Designing a minibinder for a Herbaspirillum PAAR domain-containing protein

Target sequence: MPRAIIRLDDPTSHGGVVQEGFANVKLYGKAMAGVGHRGYCPQCRCEFVILAGEETYEYLGRKAAVEGMLTSCGAVLIATQHLAKITPTPKQA

Starting binder, 86 residues: GEEEEEEELMENVNVFVALMMGGGPINEDVADNFSFAPEGLAKFQRYARSSPRFRRRFRRKEREAVRRDPRYRRQFDKLKRRIFGQ

The two are predicted to dock like this:
């Protein structure tokens, strides 16, 4: 199932917002985000960290974040663009 | 405008390259797994046919990637087939 790439300024299910991304990789004008990038959650009143990304795609040591991945405060990431998506690569034994 | 659309298309190419070259083992499936919406693909094909500037920028990215590792040529060949309609 293809999942949309998460970017800077994308919301979370808690009403939070992604506040970091890769400085040099943009998608439709906003920086792509990955595991370990941070944001703020007003519901939890905390900074969150993106905990998970697409396991087979890594950039600068961080897995690429896609829609539906969890944050440290228990929210899920919501994409605001749906034109570029990635499909998980099947694992090889 | 046309400049903004061309930049958006090149941003997609940059994401493709970033995912392909990512820092781990070469991901040979990126061209198969990176998808565009149909209207996005149509823009790629239009600019590939009609914009010498887009073609030069695309080829520059390809040359830079292949120079680092010749195996990236196969991934670019797959992407070119989708964009140039072959």
């Amino acid at each position: 199932m293809p999942r949309a790439i998460i970017r800077l300024d994308d919301p979370t299910s808690h009403g939070g917002v992604v506040q970091e991304g890769f400085a040099n990789v943009k998608l439709y004008g906003k920086a792509m985000a990955g595991v370990g990038h941070r944001g703020y959650c007003p519901q939890c009143r905390c900074e969150f960290v993106i905990l998970a990304g697409e396991e087979t795609y890594e950039y600068l040591g961080r897995k690429a974040a896609v829609e539906g991945m969890l944050t440290s405060c228990g929210a899920v990431l919501i994409a605001t663009q749906h034109l570029a998506k990635i499909t998980p690569t099947p694992k090889q034994a | 405008g046309e400049e903004e659309e061309e930049e958006e298309l090149m941003e997609n190419v940059n994401v493709f390259v970033a995912l392909m070259m990512g820092g781990g083992p070469i991901n040979e499936d990126v061209a198969d797994n990176f998808s565009f919406a149909p209207e996005g693909l149509a823009k790629f094909q239009r600019y590939a046919r009609s914009s010498p500037r887009f073609r030069r920028r695309f080829r520059r990215k390809e040359r830079e990637a292949v120079r680092r590792d010749p195996r990236y040529r196969r991934q670019f060949d797959k992407l070119k087939r989708r964009i140039f309609g072959q």

The binder's first helix lies against target V25 to G29 and reaches target Y57 and Y59. The following loop also covers target Y57, then leads into a short strand that pairs with the backbone of target L83 to T87. All structures and outcomes here are computed predictions, untested by experiment.

Each variant is made from the parent, meaning the best design so far. Target residues are labelled as such, and all others belong to the binder.

1. Q: N33 hydrogen-bonds to target Y57 and T89, and S35 pairs with the backbone of target K85. Does N33L with S35H reduce predicted affinity?
A: Yes, it reduces it, and the parent stays. The variant cannot be placed reliably on the target. Leucine's inability to form side-chain hydrogen bonds may matter, but either replacement could be responsible.

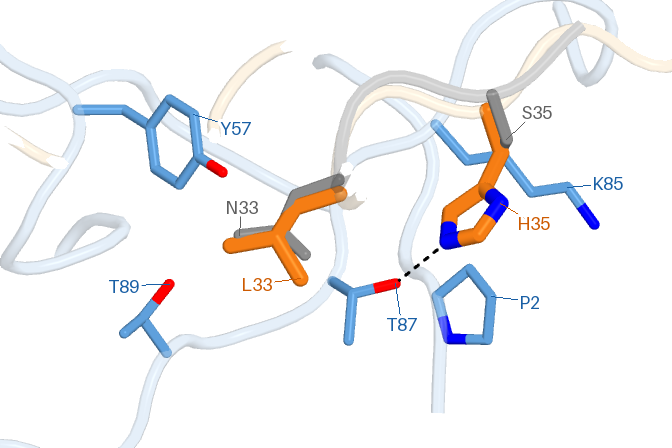
N33L and S35H near target Y57, K85, T87 and T89, with old side chains gray, new ones orange and target residues blue. These views use one predicted model apiece and draw its polar contacts as dashes; some don't hold up in repeat predictions, and the text doesn't count them.

2. Q: N12 hydrogen-bonds to target Y28, while S35 offers only backbone pairing. Does N12L with S35H raise predicted binding?
A: It does, and this variant becomes the parent. L12 rests against target L27 and Y28. H35 keeps the pairing, touches target P2 and I86, and hydrogen-bonds to target T87. Both seem to cover more surface, so neither gets sole credit.

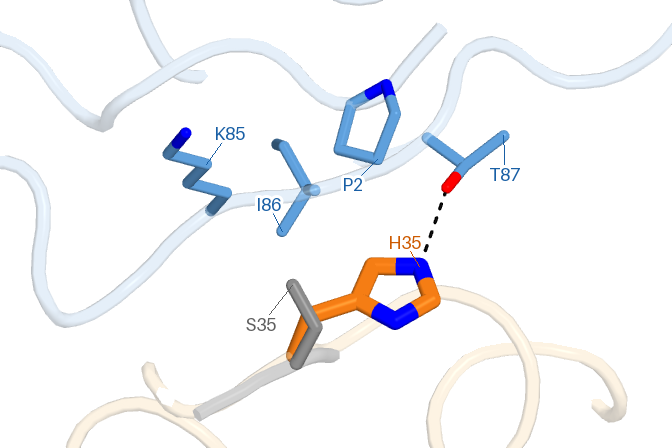
S35H beside target P2, K85, I86 and T87.

3. Q: V15 nestles against target V25 and L27. Is the V15N variant expected to keep, gain or lose binding?
A: It is likely to lose a great deal, and is dropped. No dependable bound arrangement emerges. A polar amide probably sheds water here without finding hydrogen-bond partners among the hydrophobic side chains.

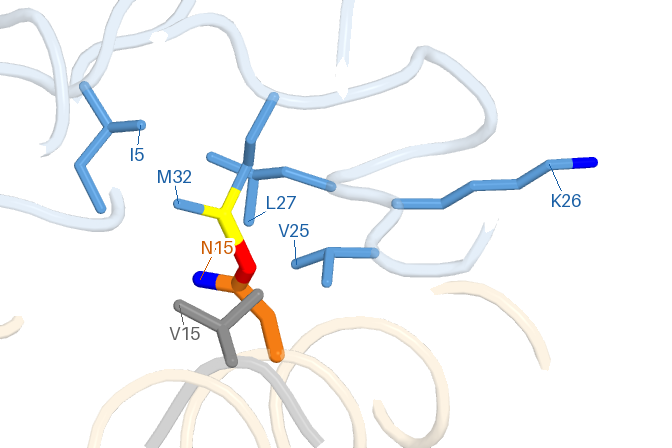
V15N among target I5, V25, L27 and M32.

4. Q: E8 and, on the second helix, F44 both touch target Y28. Compared with the parent, does E8R with F44M improve binding?
A: Yes, predicted binding improves, and both replacements carry forward. R8 spans target Y28 and G29, while M44 makes no lasting contact. L19 now reaches target M32, and E39 meets target L83. Arginine's reach may help, though its effect is not isolated here.

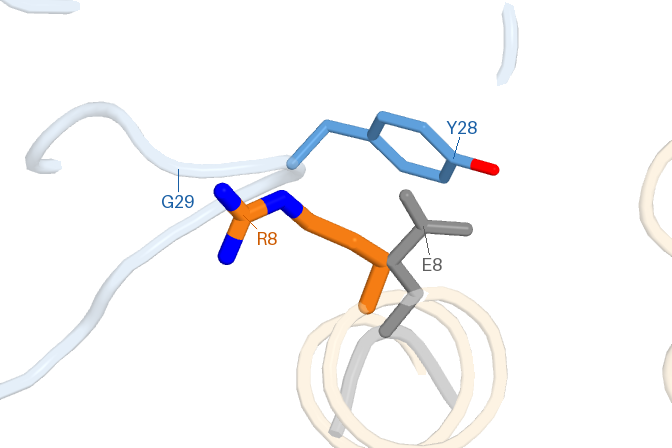
E8R beside target Y28 and G29.

5. Q: L19, on the first helix, lies against target M32 and Y57. Does L19R reduce modelled affinity?
A: Yes, it reduces it, so leucine stays. R19 hydrogen-bonds to target T56 but leaves target M32, and L12 and F34 lose hydrophobic contacts. New polar bonds apparently cannot repay the cost of putting a charge into this nonpolar patch.

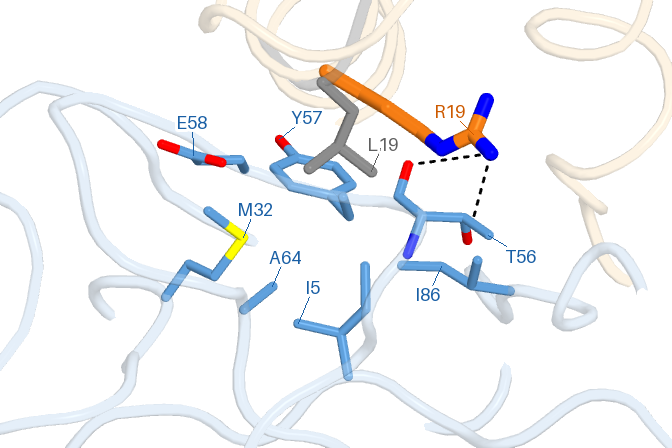
L19R near target M32, T56 and Y57.

6. Q: N33 hydrogen-bonds to target Y57, and H35 touches target P2, K85, I86 and T87. Should we expect N33D with H35N to keep, gain or lose binding?
A: It is likely to keep it, and the parent stands. D33 bonds to target Y57 and T89. N35 leaves target P2 and I86 but still bonds to target K85 and T87. Preserved hydrogen bonding plausibly explains the tolerance.

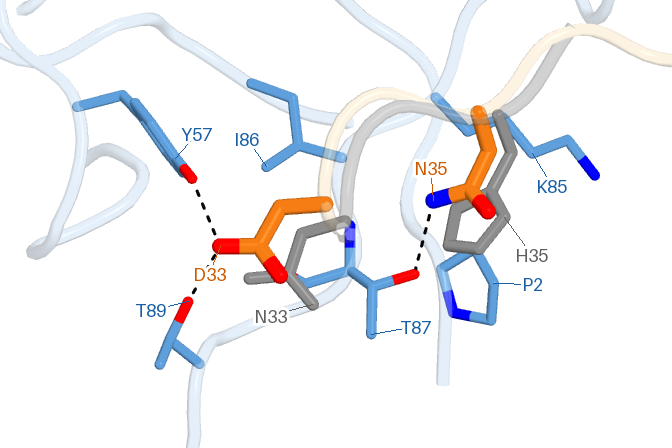
N33D and H35N with target Y57, K85, T87 and T89.

7. Q: Loop residue N27 bonds to the backbone of target T56 and touches target Y57. Does N27L bind better than the parent?
A: No, predicted binding is on a par, and N27 stays. Leucine makes no persistent contact, suggesting that the original interactions contribute little.

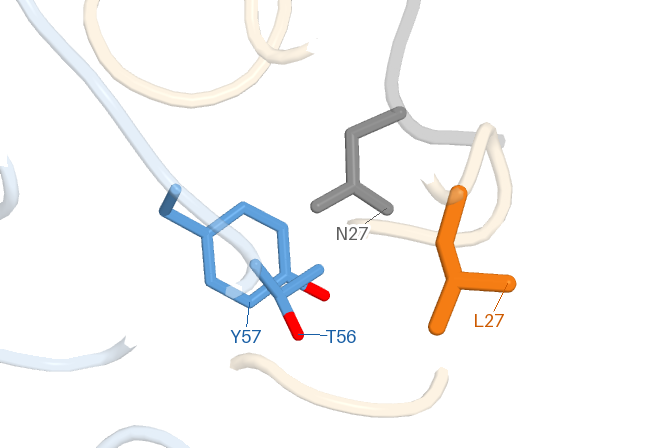
N27L near target T56 and Y57.

8. Q: L19 contacts target M32 and Y57, while strand residue F36 grazes target L83. Does L19K with F36W reduce computed affinity?
A: Yes, it reduces it, and neither is kept. W36 remains peripheral. K19 trades target M32 for a bond to the backbone of target T56. The resemblance to L19R points toward the charge at position 19.

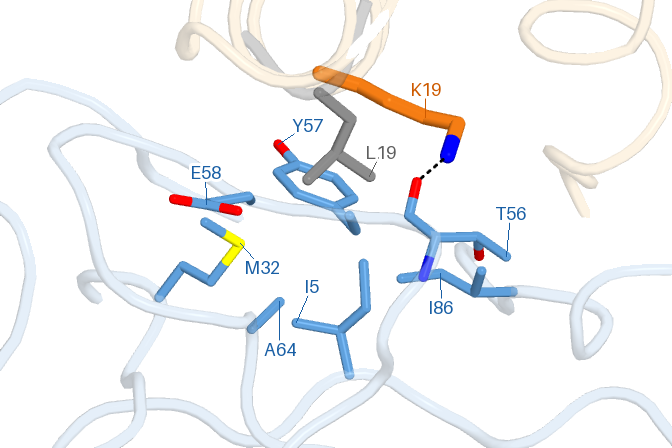
L19K near target M32, T56 and Y57.

9. Q: N27Y puts an aromatic ring where asparagine contacts target T56 and Y57. Does it raise predicted binding?
A: It doesn't; binding is flat, and the parent is unchanged. Y27 only brushes target T56. With two quite different replacements tolerated, this position looks permissive.

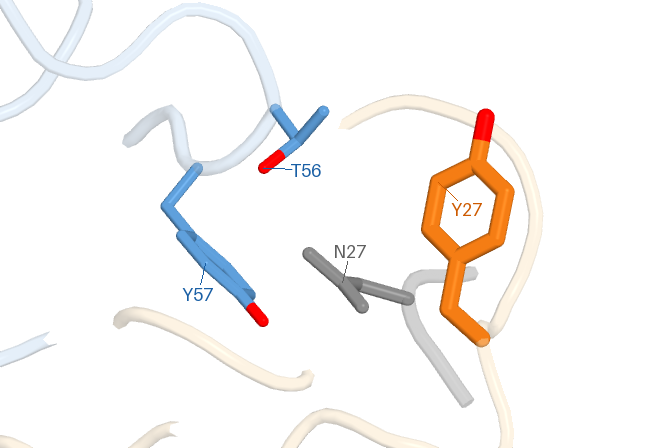
N27Y near target T56 and Y57.

10. Q: N33 contacts target Y57 and T87, and A37, just past the strand, pairs with target L83. Is N33R with A37S expected to keep, gain or lose binding?
A: It is likely to keep it, and is not adopted. S37 preserves the pairing. R33 adds a salt bridge to target E54 and hydrogen bonds to target T56 and T89. However, F34 and H35 leave target I86, perhaps cancelling those gains.

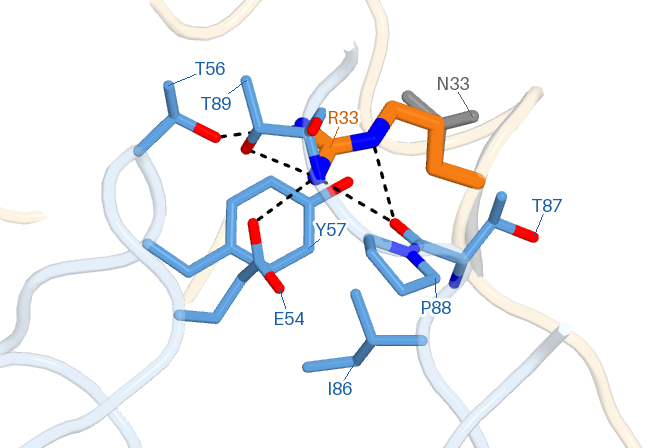
N33R among target E54, T56, Y57, T87 and T89.

11. Q: The side chain of N33 bonds to target Y57, and H35 bonds to target K85 and T87. Does N33L with H35N improve on the parent?
A: No, predicted binding declines sharply, and the variant is discarded. L33 keeps its backbone pairing but loses the bond to target Y57, and N35 touches only target P2. Since H35N is tolerated alongside D33, leucine probably undermines the polar network supporting this strand.

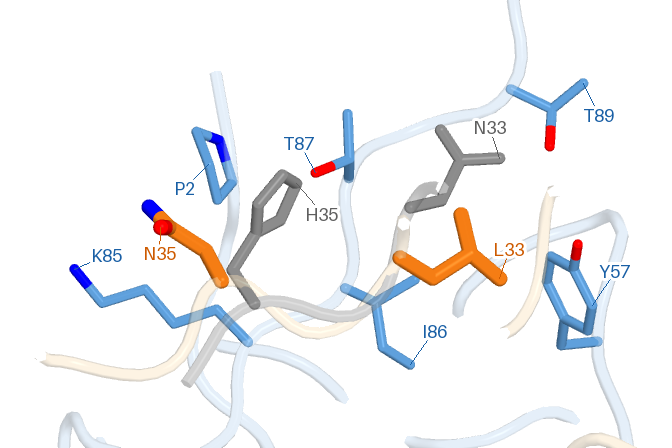
N33L and H35N with target P2, Y57, K85 and T87.

12. Q: On the first helix, E6 has no regular partner, while R8 covers target Y28 and G29. Does E6V with R8E reduce predicted affinity?
A: Yes, it reduces it, so the parent remains. V6 also lacks a partner, E8 reaches only target Y28, and L19 loses target M32. Removing arginine seems the likelier cause, given its place at the interface.

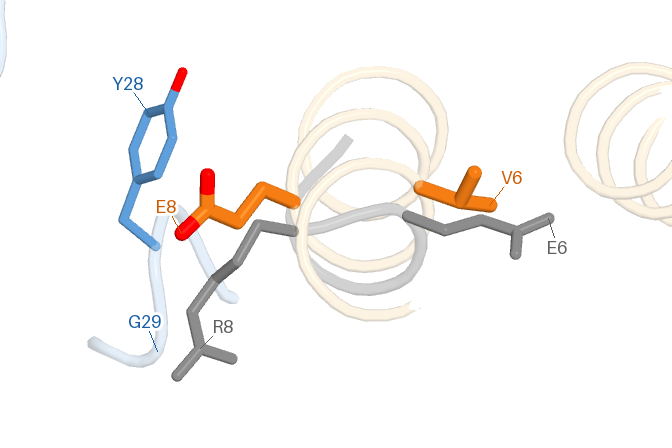
E6V and R8E with target Y28 and G29.

13. Q: Loop residue V30 leans on target Y57. Does V30F raise modelled binding?
A: It does, by a large margin, giving a new parent. F30 lies against target Y57 and bonds to it through its own backbone. L19 gains target E58 and A64, although L12 leaves target L27. The broad ring probably suits the tyrosine and helps seat the neighbouring helix.

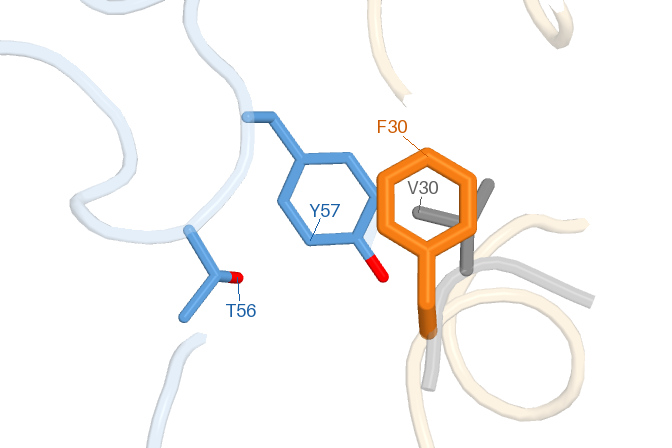
V30F beside target T56 and Y57.

14. Q: N33 now contacts only target T87, and G40, on the second helix, skims target L83. Should N33R with G40A keep, gain or lose binding?
A: It is likely to gain, and both replacements join the parent. A40 still hardly engages. R33 hydrogen-bonds to target T56, T87 and T89 and lies along target Y57. Arginine brings no gain in variant 10, so it may benefit from F30 here, or alanine may steady the helix.

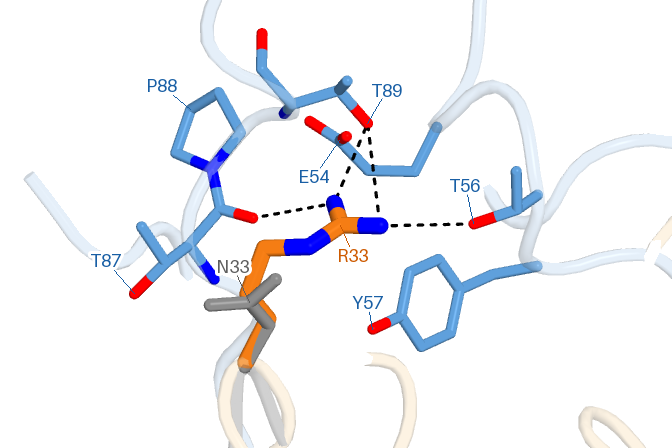
N33R among target T56, Y57, T87 and T89.

15. Q: Helix residue A18 fits against target V25 and Y59, and R33 bonds to the target's threonines. Does A18T with R33V reduce computed affinity?
A: Yes, greatly, and neither is retained. The binder shifts: T18 loses target Y59, V33 lacks side-chain hydrogen bonds, and E11 releases the backbone of target Y28 and G29. Crowding at 18 and lost polarity at 33 could both contribute.

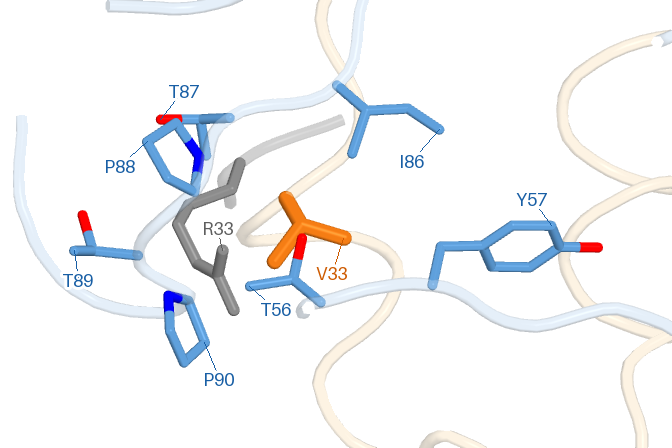
R33V near target T56, I86, T87 and P90.

16. Q: R8 touches target Y28 and G29, and F30 rests on target Y57. Does R8E with F30I bind better than the parent?
A: No, predicted binding falls steeply, and the parent stays. E8 loses target G29. I30 keeps its contacts with target Y57, but L19 leaves target E58 and A64. Branched isoleucine may seat the helix less well than a ring does, though R8E may share the blame.

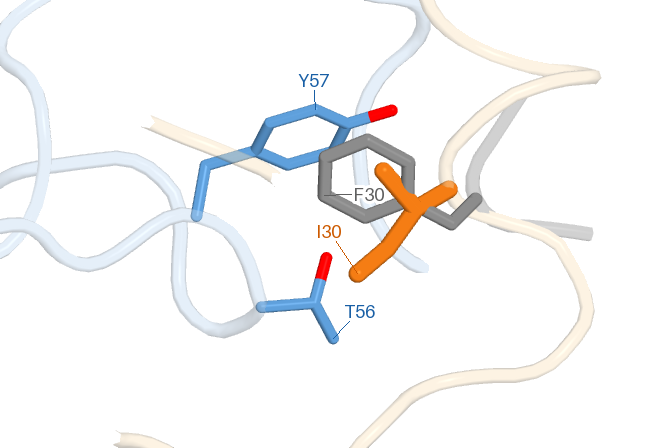
F30I beside target T56 and Y57.

17. Q: R8V shortens the side chain covering target Y28 and G29. Is this variant expected to keep, gain or lose binding?
A: It is likely to lose binding, so R8 remains. Valine touches only target Y28, which L12 no longer contacts. This lone replacement supports a role for arginine, perhaps through its length and its greater compatibility with a helix.

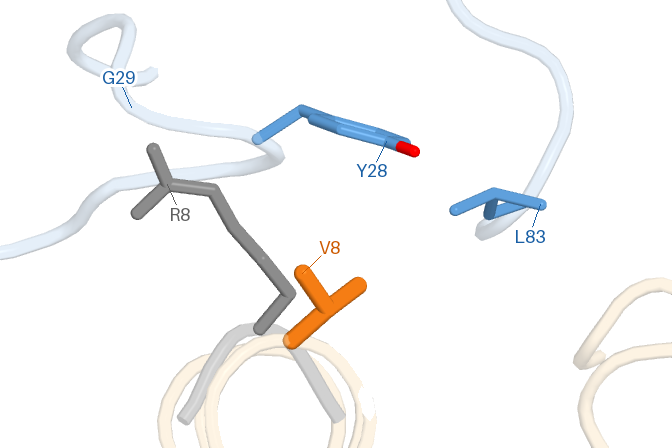
R8V with target Y28, G29 and L83.

18. Q: F30 covers target Y57, while H35 touches target P2 and I86 and bonds to target T87. Does F30A with H35D raise predicted binding?
A: It doesn't; it lowers it severely, and both are dropped. A30 still meets target Y57, but L19 again loses target E58 and A64. D35 contacts only target K85. Both smaller side chains plausibly leave the interface less well filled.

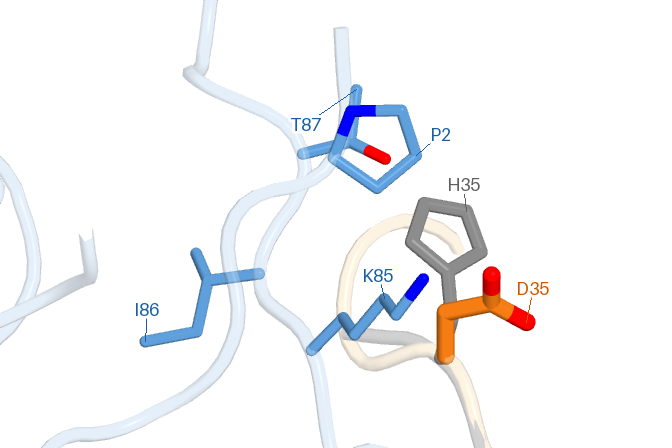
H35D beside target P2, K85, I86 and T87.

19. Q: R8 spans target Y28 and G29, and strand residue F34 sits against target I5 and A84. Is R8V with F34L expected to keep, gain or lose binding?
A: It is likely to lose binding, and the parent stands. V8 misses target G29, and L34 makes only glancing contacts. Leucine may underfill the space, but R8V alone is also unfavorable, so the cost of F34L is uncertain.

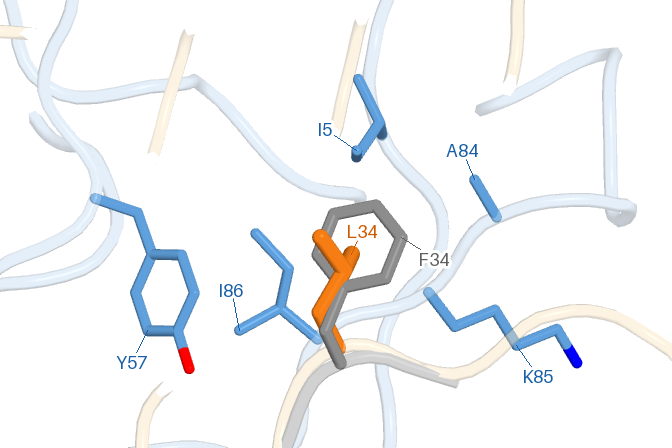
F34L among target I5, Y57, A84, K85 and I86.

The best design overall is variant 14, predicted to bind far better than the start. It carries E8R, N12L, V30F, N33R, S35H, G40A and F44M.

Final sequence: GEEEEEERLMELVNVFVALMMGGGPINEDFADRFHFAPEALAKMQRYARSSPRFRRRFRRKEREAVRRDPRYRRQFDKLKRRIFGQ

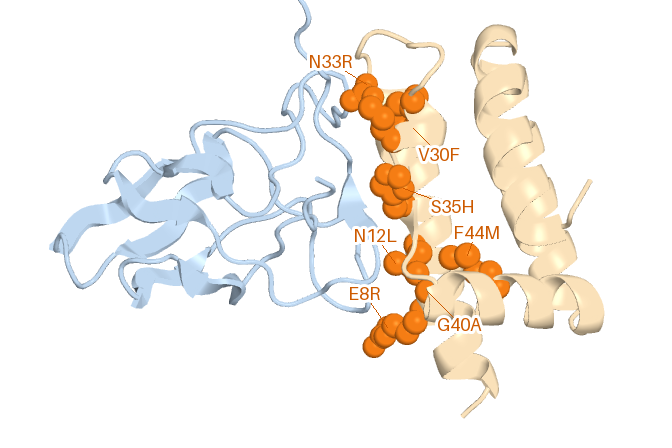
The final complex, with the target pale blue, the binder pale orange and side chains that differ from the start as orange spheres.

The predictions favor a hydrophobic helix face, with V15 against target L27 and L19 against target M32, Y57 and A64, flanked by L12 and a small A18. They also favor a long arginine at 8 over target Y28 and G29, whose backbone E11 hydrogen-bonds. In the loop, aromatic F30 against target Y57 gives the clearest gain from a single replacement.

Along the strand, the favored designs preserve backbone pairing with target L83, K85 and T87. Positions 33 and 35 suit side chains that hydrogen-bond to the target's threonines, here arginine and histidine, with F34 supplying nonpolar bulk between them. Position 27 appears tolerant, and the separate value of A40 and M44 is unknown.

The predictions argue against asparagine at 15, positive charge at 19 and shorter side chains at 8. With less certainty, because the replacements come in pairs, they also discourage shrinking 30, enlarging 18, aliphatic residues at 33 and aspartate at 35. New hydrogen bonds seem to help most when the hydrophobic packing around them survives.